Editing a nanobody against a TumE family protein

The target is a toxin-antitoxin system TumE family protein from Thiothrix lacustris, possibly a single domain of it: MAYNTMMKAKKLLDSKHAFDDGAIQQLVIWDLPKPVFGSQHHYKYSLYYGKNGERIVGYDNERGKGDHKHIHGQEYPYTFSGLDVLVRDFLDDVKRVKHER

The starting binder is a nanobody of 125 residues: QVQLVESGGGVVQTGDSLMLSCTVSGHTFSIKAMGWFRQTPRKQREFVAAILLLSGFPIYGNSVKGRFTVSRDNAKNMVYLRMNSLKPEDTAVYFCAVSLNSGIFRMSPSDFLYWGQGTQVTVSS

Co-folded model of the target and the binder:
Amino acid sequence: MAYNTMMKAKKLLDSKHAFDDGAIQQLVIWDLPKPVFGSQHHYKYSLYYGKNGERIVGYDNERGKGDHKHIHGQEYPYTFSGLDVLVRDFLDDVKRVKHER
Amino acid sequence: QVQLVESGGGVVQTGDSLMLSCTVSGHTFSIKAMGWFRQTPRKQREFVAAILLLSGFPIYGNSVKGRFTVSRDNAKNMVYLRMNSLKPEDTAVYFCAVSLNSGIFRMSPSDFLYWGQGTQVTVSS
């Protein structure tokens, strides 16, 4: 058994993409050895989409605030239902804001 | 109770493109991710690419980023690997694999439960 990998924080994802219009999308996910304070799970995440230095869509559970999201500067609680659902929800919101005219 | 069948392998020349397909059948309800690994006779299996089935989010190994594209068709239980700008170093047996865990970001074979038989890709100089 490889016990040392379960006893330390592990970065699961660190993806950054720059779009032609200057927008930045970044997904960072960590698997932690202890539950994240304010969340009922062991993942610490920060998913970001922004342009011109402004966060337009954000999903995070940092700073003890529990799972939450940001859309156009407004903060909402978020119900975590697994990593794939998290990424889907984030990408759906990004797609939605990219098609706003 | 899950079966995987790869197709699309073959012999191509440097610079060519090739698309691999993987069909998954059986008890597919619990599958959270599908991926591709490759292996040469002298090396351990190398992570190539994977896709989270619900979100469609792709994950790429460093050696193929920018050249390969993974995609899926959930209705057909298929995953694809489009390989562009192929190099002799891409010569390998390519395996399709599935995971019951969406936490496959470590790019490790140990996170994948079911494996296909593999398909040979050979890139000539």

The site spans target helix residues Leu83, Asp84, Val85, Val87, Arg88 and Leu91, strand residues including Lys10, Leu12, Leu13, Asp31 and Tyr43, and nearby loops. The binder reaches it with two of its three variable loops, CDR2 and CDR3. Numbering is sequential along each chain and follows no antibody scheme.

Every complex here is a computed model, and every binding outcome is a prediction rather than a measurement. Each mutant is made from the best binder so far, the incumbent, and compared with it.

G103E puts an acidic side chain on CDR3, where Gly103 only grazes target Leu83. Is this mutant predicted to bind worse than the starting design? No, better, and it becomes the incumbent. Glu103 forms a hydrogen bond with target Tyr43. The likely benefit is that glutamate reaches a polar partner that glycine, with no side chain, cannot.

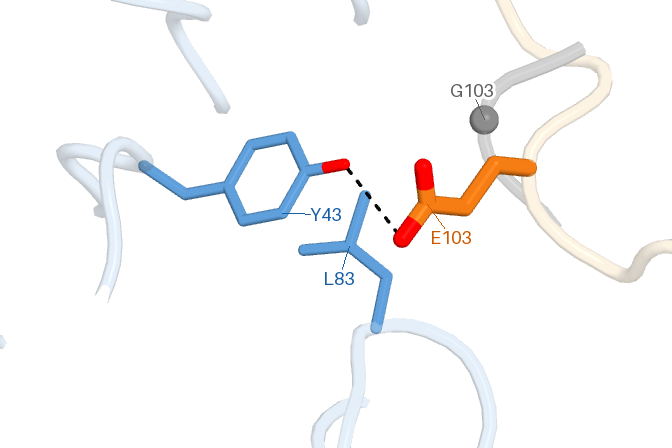
G103E beside target Tyr43 and Leu83, with the old residue in gray, the new one in orange and target residues in blue. Dashes in these pictures mark polar contacts in a single prediction; some don't hold up in repeat predictions, and the text doesn't count them.

L52Y and E103Y replace Leu52, which rests against target Asp84, and Glu103, the partner of target Tyr43. Would this mutant outcompete the incumbent? No, it is predicted to lose by a wide margin. The model finds no reliable placement for it, so there are no new contacts to read. The bulky rings may crowd the interface, though neither can be blamed individually.

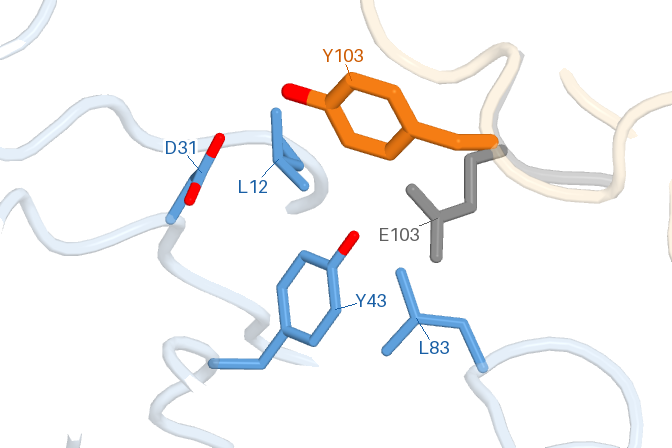
E103Y overlaid on the incumbent's pose, with target Leu12, Asp31, Tyr43 and Leu83.

L53K and F57S both alter CDR2, where Leu53 brushes target Asp84 and Phe57 lies against target Leu13, Leu27 and Val87. Is binding lost? Yes, predicted binding declines sharply, and the binder's position becomes uncertain. A small, polar serine probably cannot cover the hydrophobic patch under the ring, although the lysine may also contribute.

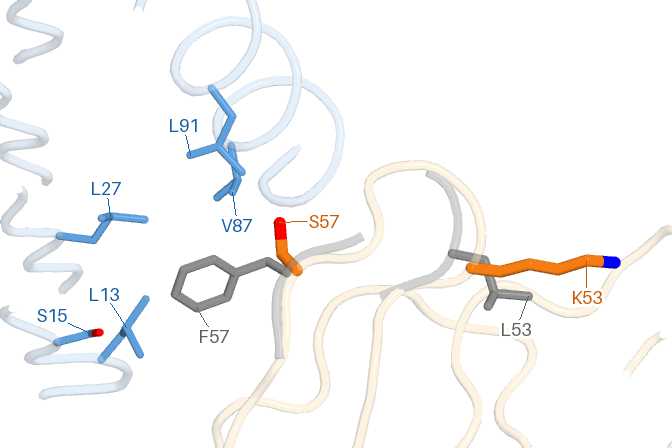
F57S and L53K overlaid on the incumbent's pose, with target Leu13, Leu27 and Val87.

L53K now comes with F105M. Leu53 has only its light contact with target Asp84, while Phe105 in CDR3 sits against target Leu12, Leu13 and Leu83. Keep, cut or indifferent? Cut; predicted binding worsens. Lys53 merely brushes target Asp84 and makes no salt bridge. Met105 keeps target Leu12 and Leu83 but trades Leu13 for Tyr43. A flexible methionine may fit these leucines less well than a ring, but the paired edits leave the cause open.

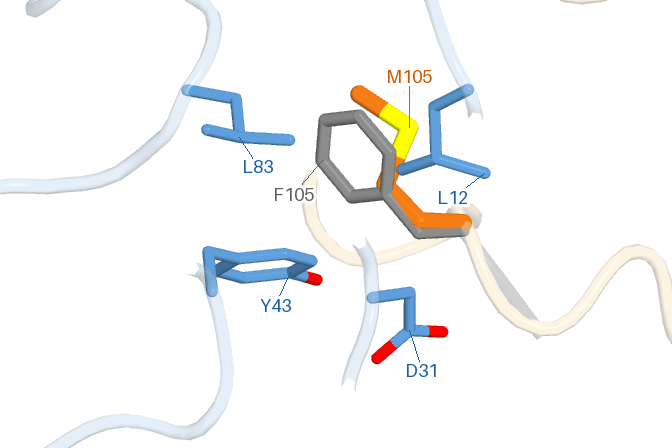
F105M with target Leu12, Asp31, Tyr43 and Leu83, the incumbent overlaid on the mutant's pose.

F29S, F57L and P58T arrive together. Phe29 in CDR1 and Pro58 in CDR2 have no lasting contact, while Phe57 covers target Leu13, Leu27 and Val87. Gain, loss or no change? Essentially no change is predicted, so the incumbent stays. Leu57 holds target Leu13 and Val87 but misses Leu27. Binder Ser55 gains packing against target Asp84, and binder Phe105 leaves target Leu13. Leucine seems to supply enough hydrophobic cover in this combination.

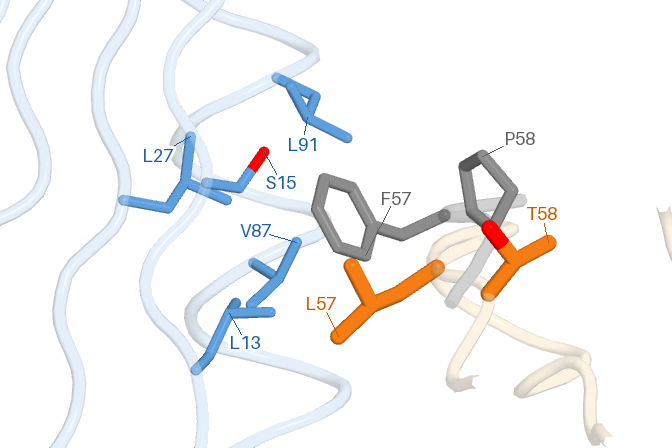
F57L and P58T with target Leu13, Leu27 and Val87.

F57N and F105R replace two aromatic residues: Phe57, on target Leu13, Leu27 and Val87, and Phe105, on target Leu12, Leu13 and Leu83. Is this mutant going to bind worse? Yes, far worse by prediction, and no dependable complex emerges. Burying an amide or a charge against hydrocarbon costs favorable contacts with water, which plausibly counts against both edits.

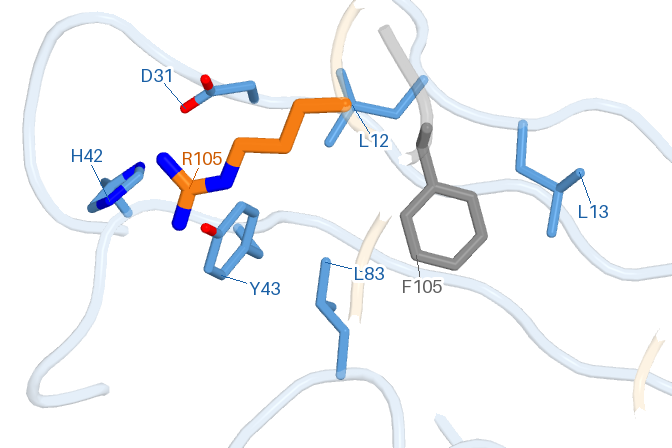
F105R overlaid on the incumbent's pose, with target Leu12, Leu13, Tyr43 and Leu83.

L54N is paired with F57L. Leu54 lies along target Asp84, Val85 and Arg88 and makes a backbone hydrogen bond to that aspartate; Phe57 occupies its hydrophobic patch. Would this mutant beat the incumbent to the target? No, it is expected to lose badly, and it has no settled position in the model. Since F57L is tolerated in an earlier combination, suspicion falls on Asn54, which offers the helix much less nonpolar surface.

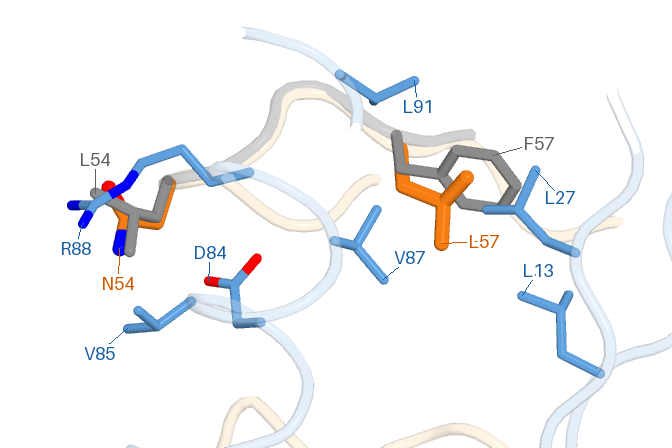
F57L and L54N with target Leu13, Asp84, Val85, Val87 and Arg88.

S108E and L113A change two CDR3 residues, neither in steady contact with the target. Is binding lost? No, the prediction is a gain, and both edits pass into the new incumbent. Glu108 and Ala113 make no steady contact in this model either, so the contacts do not explain the improvement. An effect on loop shape or overall charge is possible.

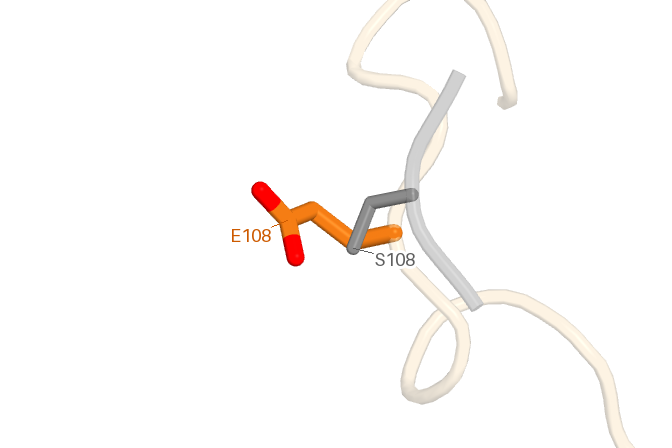
S108E, with no target residue near enough to draw.

F29S, L53S and E103G alter the noncontacting Phe29, the Leu53 that brushes target Asp84, and the Glu103 that bonds to target Tyr43. Keep, cut or indifferent? Cut; modelled binding worsens greatly. The binder shifts, and although Ser53 gains a backbone hydrogen bond to target Asp84, Gly103 only grazes target Gly82 and Leu83. Binder Leu54 loses target Val85, and binder Ser102 loses target Asp84. Undoing the helpful G103E probably accounts for part of the decline.

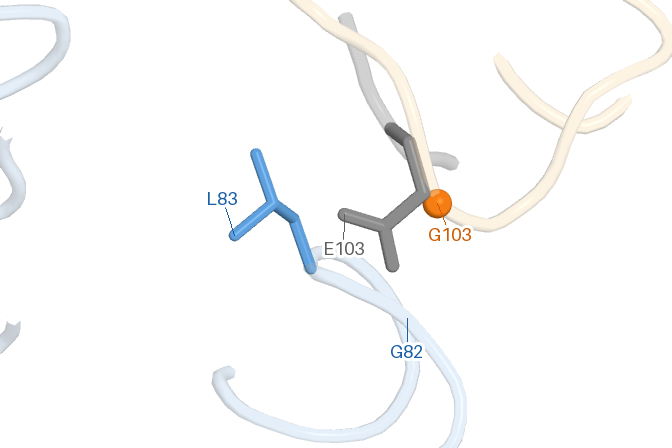
E103G with target Gly82 and Leu83, the incumbent overlaid on the mutant's pose.

L54A shortens the leucine lying along target Asp84, Val85 and Arg88. R106L removes a CDR3 arginine that pairs with target Asp31 in the starting design but now only skims target Lys10. Gain, loss or no change? A large predicted loss, with no trustworthy placement of the binder. As with L54N, weaker packing on the helix is a reasonable explanation, though the missing arginine may matter too.

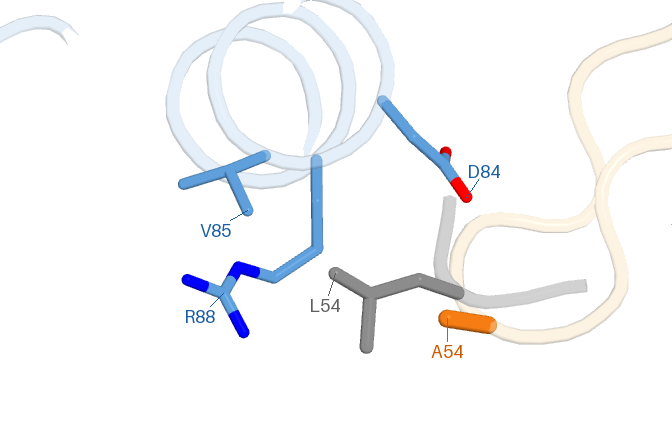
L54A overlaid on the incumbent's pose, with target Asp84, Val85 and Arg88.

F57L now appears alone, in an incumbent whose Phe57 touches target Leu13, Leu27, Val87 and Leu91. Is this mutant expected to bind worse? Yes, worse. Leu57 retains only target Leu13 and Val87, and the binder moves. Its Arg106 gains a salt bridge with target Asp31, but its Ser102 and Phe105 lose their packing on target Asp84 and Leu12, respectively. With nothing else edited, the smaller side chain apparently covers too little of the patch to match phenylalanine.

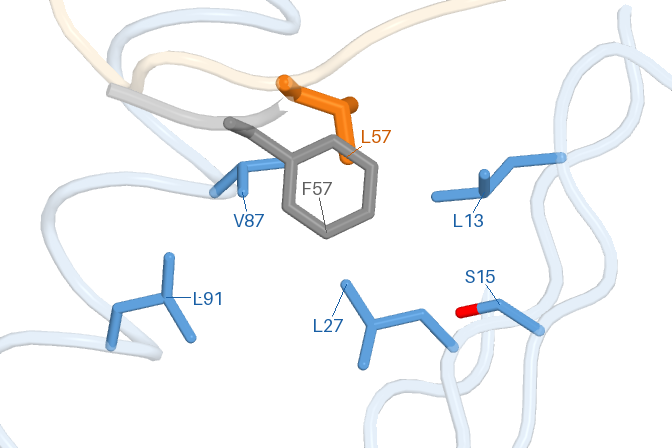
F57L with target Leu13, Leu27, Val87 and Leu91.

S55W and F57Y enlarge two CDR2 residues. Ser55 bonds to target Asp84 through both backbone and side chain and nestles against target Val87 and Arg88; Phe57 covers the neighboring patch. Would this mutant outcompete the incumbent? No, it is predicted to fall far behind, and the model cannot place it with confidence. Tryptophan lacks serine's hydroxyl and probably clashes with the helix, while tyrosine may push a polar group into nonpolar surroundings.

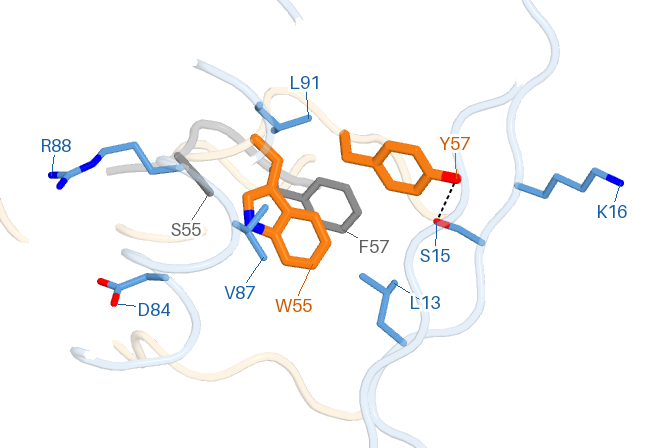
S55W and F57Y with target Leu13, Asp84, Val87, Arg88 and Leu91.

F29S and I104D make two hydrophobic positions polar, one in CDR1 and one in CDR3. Neither old residue touches the target consistently. Is binding lost? No, predicted binding improves, and this mutant becomes the incumbent. Ser29 and Asp104 also lack steady contacts, but others change. Binder Arg106 forms a salt bridge with target Asp31 while nearing the like charge of target Lys10, and binder Phe57 adds target Ser15. Binder Ser102 and Phe105 lose packing on target Asp84 and Leu13, respectively. The benefit may come from a rearranged CDR3, and neither edit can claim it alone.

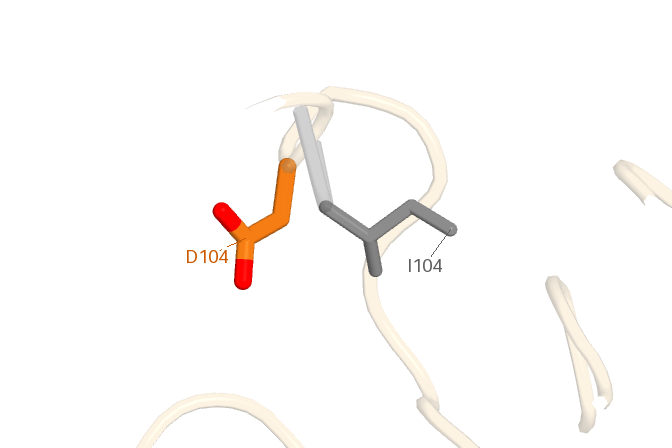
I104D, with no target residue near enough to draw.

K32T and L52I both lie near target Asp84, which Lys32 in CDR1 touches lightly and Leu52 presses against. Keep, cut or indifferent? Cut; predicted binding falls steeply, and no convincing complex forms. Losing a positive charge near the aspartate could hurt, as could isoleucine's branching close to the backbone. The two effects cannot be separated here.

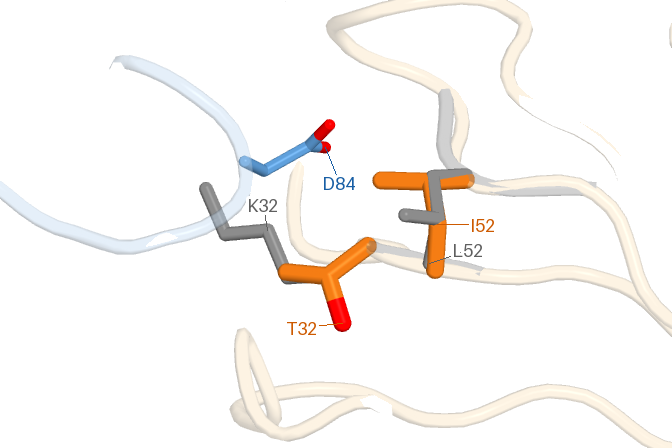
L52I and K32T overlaid on the incumbent's pose, with target Asp84.

K32D reverses the charge of the lysine grazing target Asp84. R106Q neutralizes the arginine that pairs with target Asp31 and sits near target Lys10. Gain, loss or no change? A heavy loss is predicted, and the binder's placement is unresolved. Asp32 may repel the target's aspartate, and glutamine cannot form a salt bridge, so both edits could weaken the charge match.

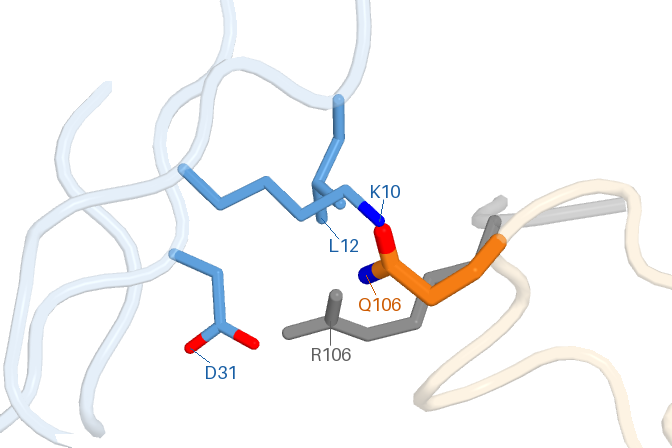
R106Q overlaid on the incumbent's pose, with target Lys10, Leu12 and Asp31.

K32Y and S55I replace Lys32, at the edge of target Asp84, and Ser55, which bonds to that aspartate and sits against target Val87 and Arg88. Is this mutant going to bind worse? Yes, much worse in the model, which yields no reliable arrangement. Isoleucine adds bulk and removes a hydrogen-bonding hydroxyl, a likely handicap, although the loss of Lys32 again clouds the attribution.

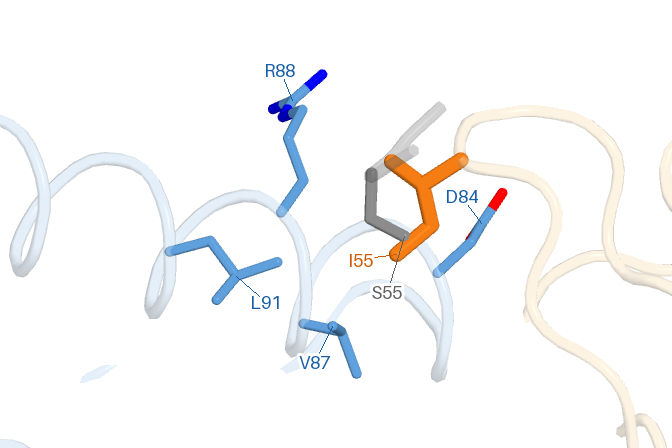
S55I with target Asp84, Val87, Arg88 and Leu91.

S55T adds a methyl group to the serine bonded to target Asp84. E103D shortens Glu103, which in this incumbent rests on target Gly82 and Leu83 and bonds to the latter's backbone. Would this mutant outcompete the incumbent? No, it is predicted to lose heavily. Thr55 still touches target Val87 and Arg88 but no longer bonds to Asp84, and Asp103 makes only glancing contacts. Binder Leu52 loses its packing on target Asp84, binder Leu54 loses its backbone bond there, and binder Phe57 leaves target Ser15. Both edits preserve the functional group, which suggests that these hydrogen bonds depend on exact shape and reach.

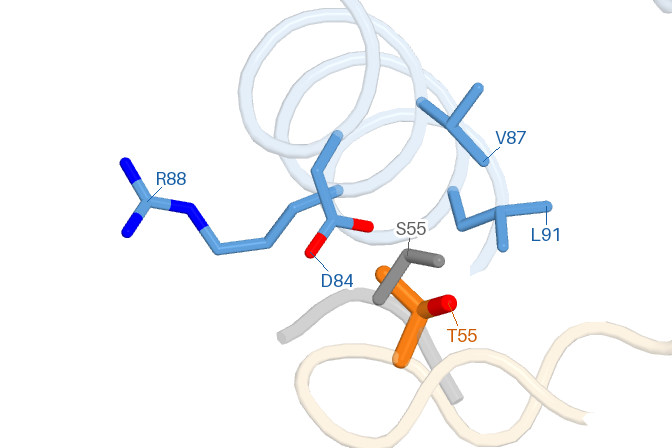
S55T with target Asp84, Val87, Arg88 and Leu91.

I31V, F57L and P58E come as a set. Ile31 in CDR1 and Pro58 have no steady contacts, while Phe57 touches target Leu13, Ser15, Leu27, Val87 and Leu91. Is binding lost? No, a gain is predicted, and all three edits enter the incumbent. Leu57 covers just target Leu13 and Val87, and Glu58 skims that leucine. Binder Ser102, however, gains a backbone-to-backbone hydrogen bond and a further hydrogen bond with target Asp84, and binder Leu52 reaches target Leu83. Binder Phe105 gives up target Leu12 and Leu83, while binder Arg106 no longer sits near the charge of target Lys10. Since F57L alone is unfavorable in an earlier incumbent, its companions or the changed background probably compensate, perhaps by seating the binder better on the helix.

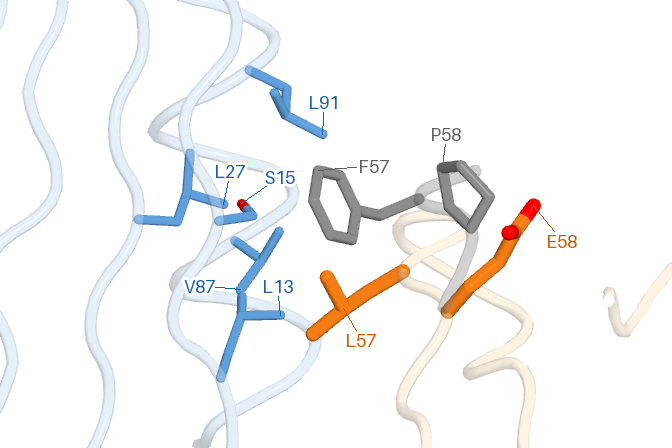
F57L and P58E with target Leu13, Ser15, Leu27, Val87 and Leu91.

L53N and S102R replace Leu53, which brushes target Asp84, and Ser102, which packs against it and hydrogen-bonds to it. Keep, cut or indifferent? Cut; computed binding is far worse. The binder shifts, Asn53 has no steady contact, and Arg102 scarcely reaches the aspartate. Binder Glu103 loses bonds to the backbone of target Leu83 and Asp84, and binder Leu52 leaves target Leu83, although binder Phe105 picks up target Leu83 and Val87. Arginine's charge complements aspartate, but it is probably too large for the place where serine fits.

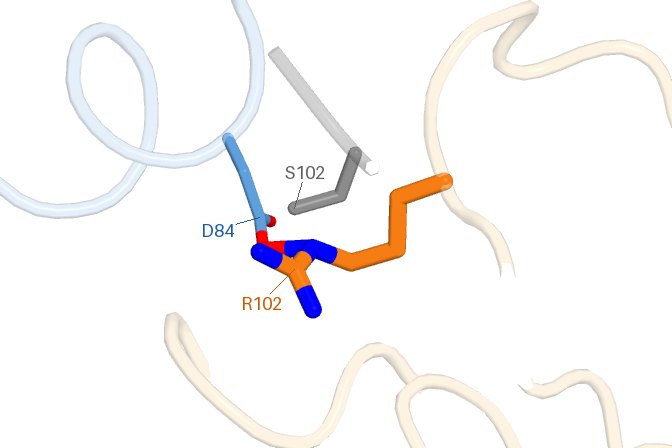
S102R with target Asp84.

The best design overall carries F29S, I31V, F57L, P58E, G103E, I104D, S108E and L113A. It is predicted to bind far better than the starting design, with a confidently modelled interface.

Its sequence is: QVQLVESGGGVVQTGDSLMLSCTVSGHTSSVKAMGWFRQTPRKQREFVAAILLLSGLEIYGNSVKGRFTVSRDNAKNMVYLRMNSLKPEDTAVYFCAVSLNSEDFRMEPSDFAYWGQGTQVTVSS

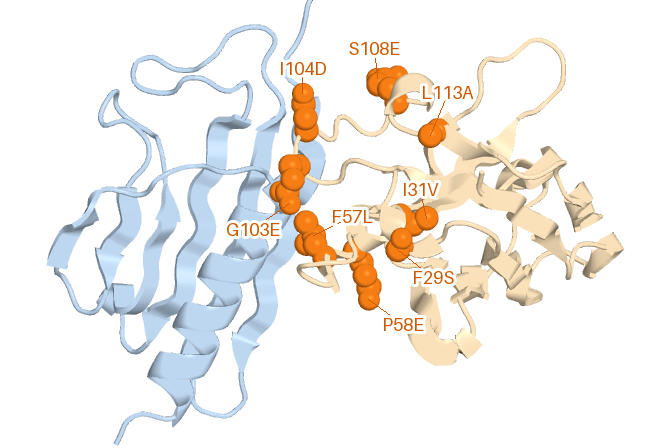
The final complex, with the target in pale blue, the binder in pale orange and side chains that differ from the start as orange spheres.

Above all, the predictions favor a close fit around target Asp84 and its helix. Small hydroxyl side chains at binder positions 55 and 102 hydrogen-bond to the aspartate, while binder Leu52 and Leu54 pack around it. In the final model, binder Glu103 bonds to the backbone of target Leu83, Asp84 and Val85 despite the nearby like charge. Glutamate at 103 is the only edit whose predicted benefit is seen in isolation.

Beside the helix, the predictions favor a hydrophobic residue at binder position 57, over target Leu13 and Val87. Phenylalanine wins the direct comparison, though leucine serves in some combinations. Binder Ile59 and Met107 add nonpolar cover on target Leu12. The rest of the final interface is largely polar: binder Arg106 and Glu108 form salt bridges with target Asp31 and Lys10, respectively, binder Asp104 and Arg106 bond to target His42, and binder Phe105 makes a backbone hydrogen bond to target Tyr43. The contacts of Asp104 and Glu108 are not seen when those residues first appear, so they may not explain the earlier gains.

The predictions disfavor added bulk at binder positions 55 and 102, polar residues at 57, a smaller or polar residue at 54, and departures from Leu52 or Glu103. Mutants replacing binder Lys32, Leu53, Phe105 or Arg106 also fare worse. These warnings all come from combined edits and are tentative for any single position, but together they point to a binder with snug serines and a long glutamate at the helix, hydrophobic cover beside them, and complementary charges along the strands.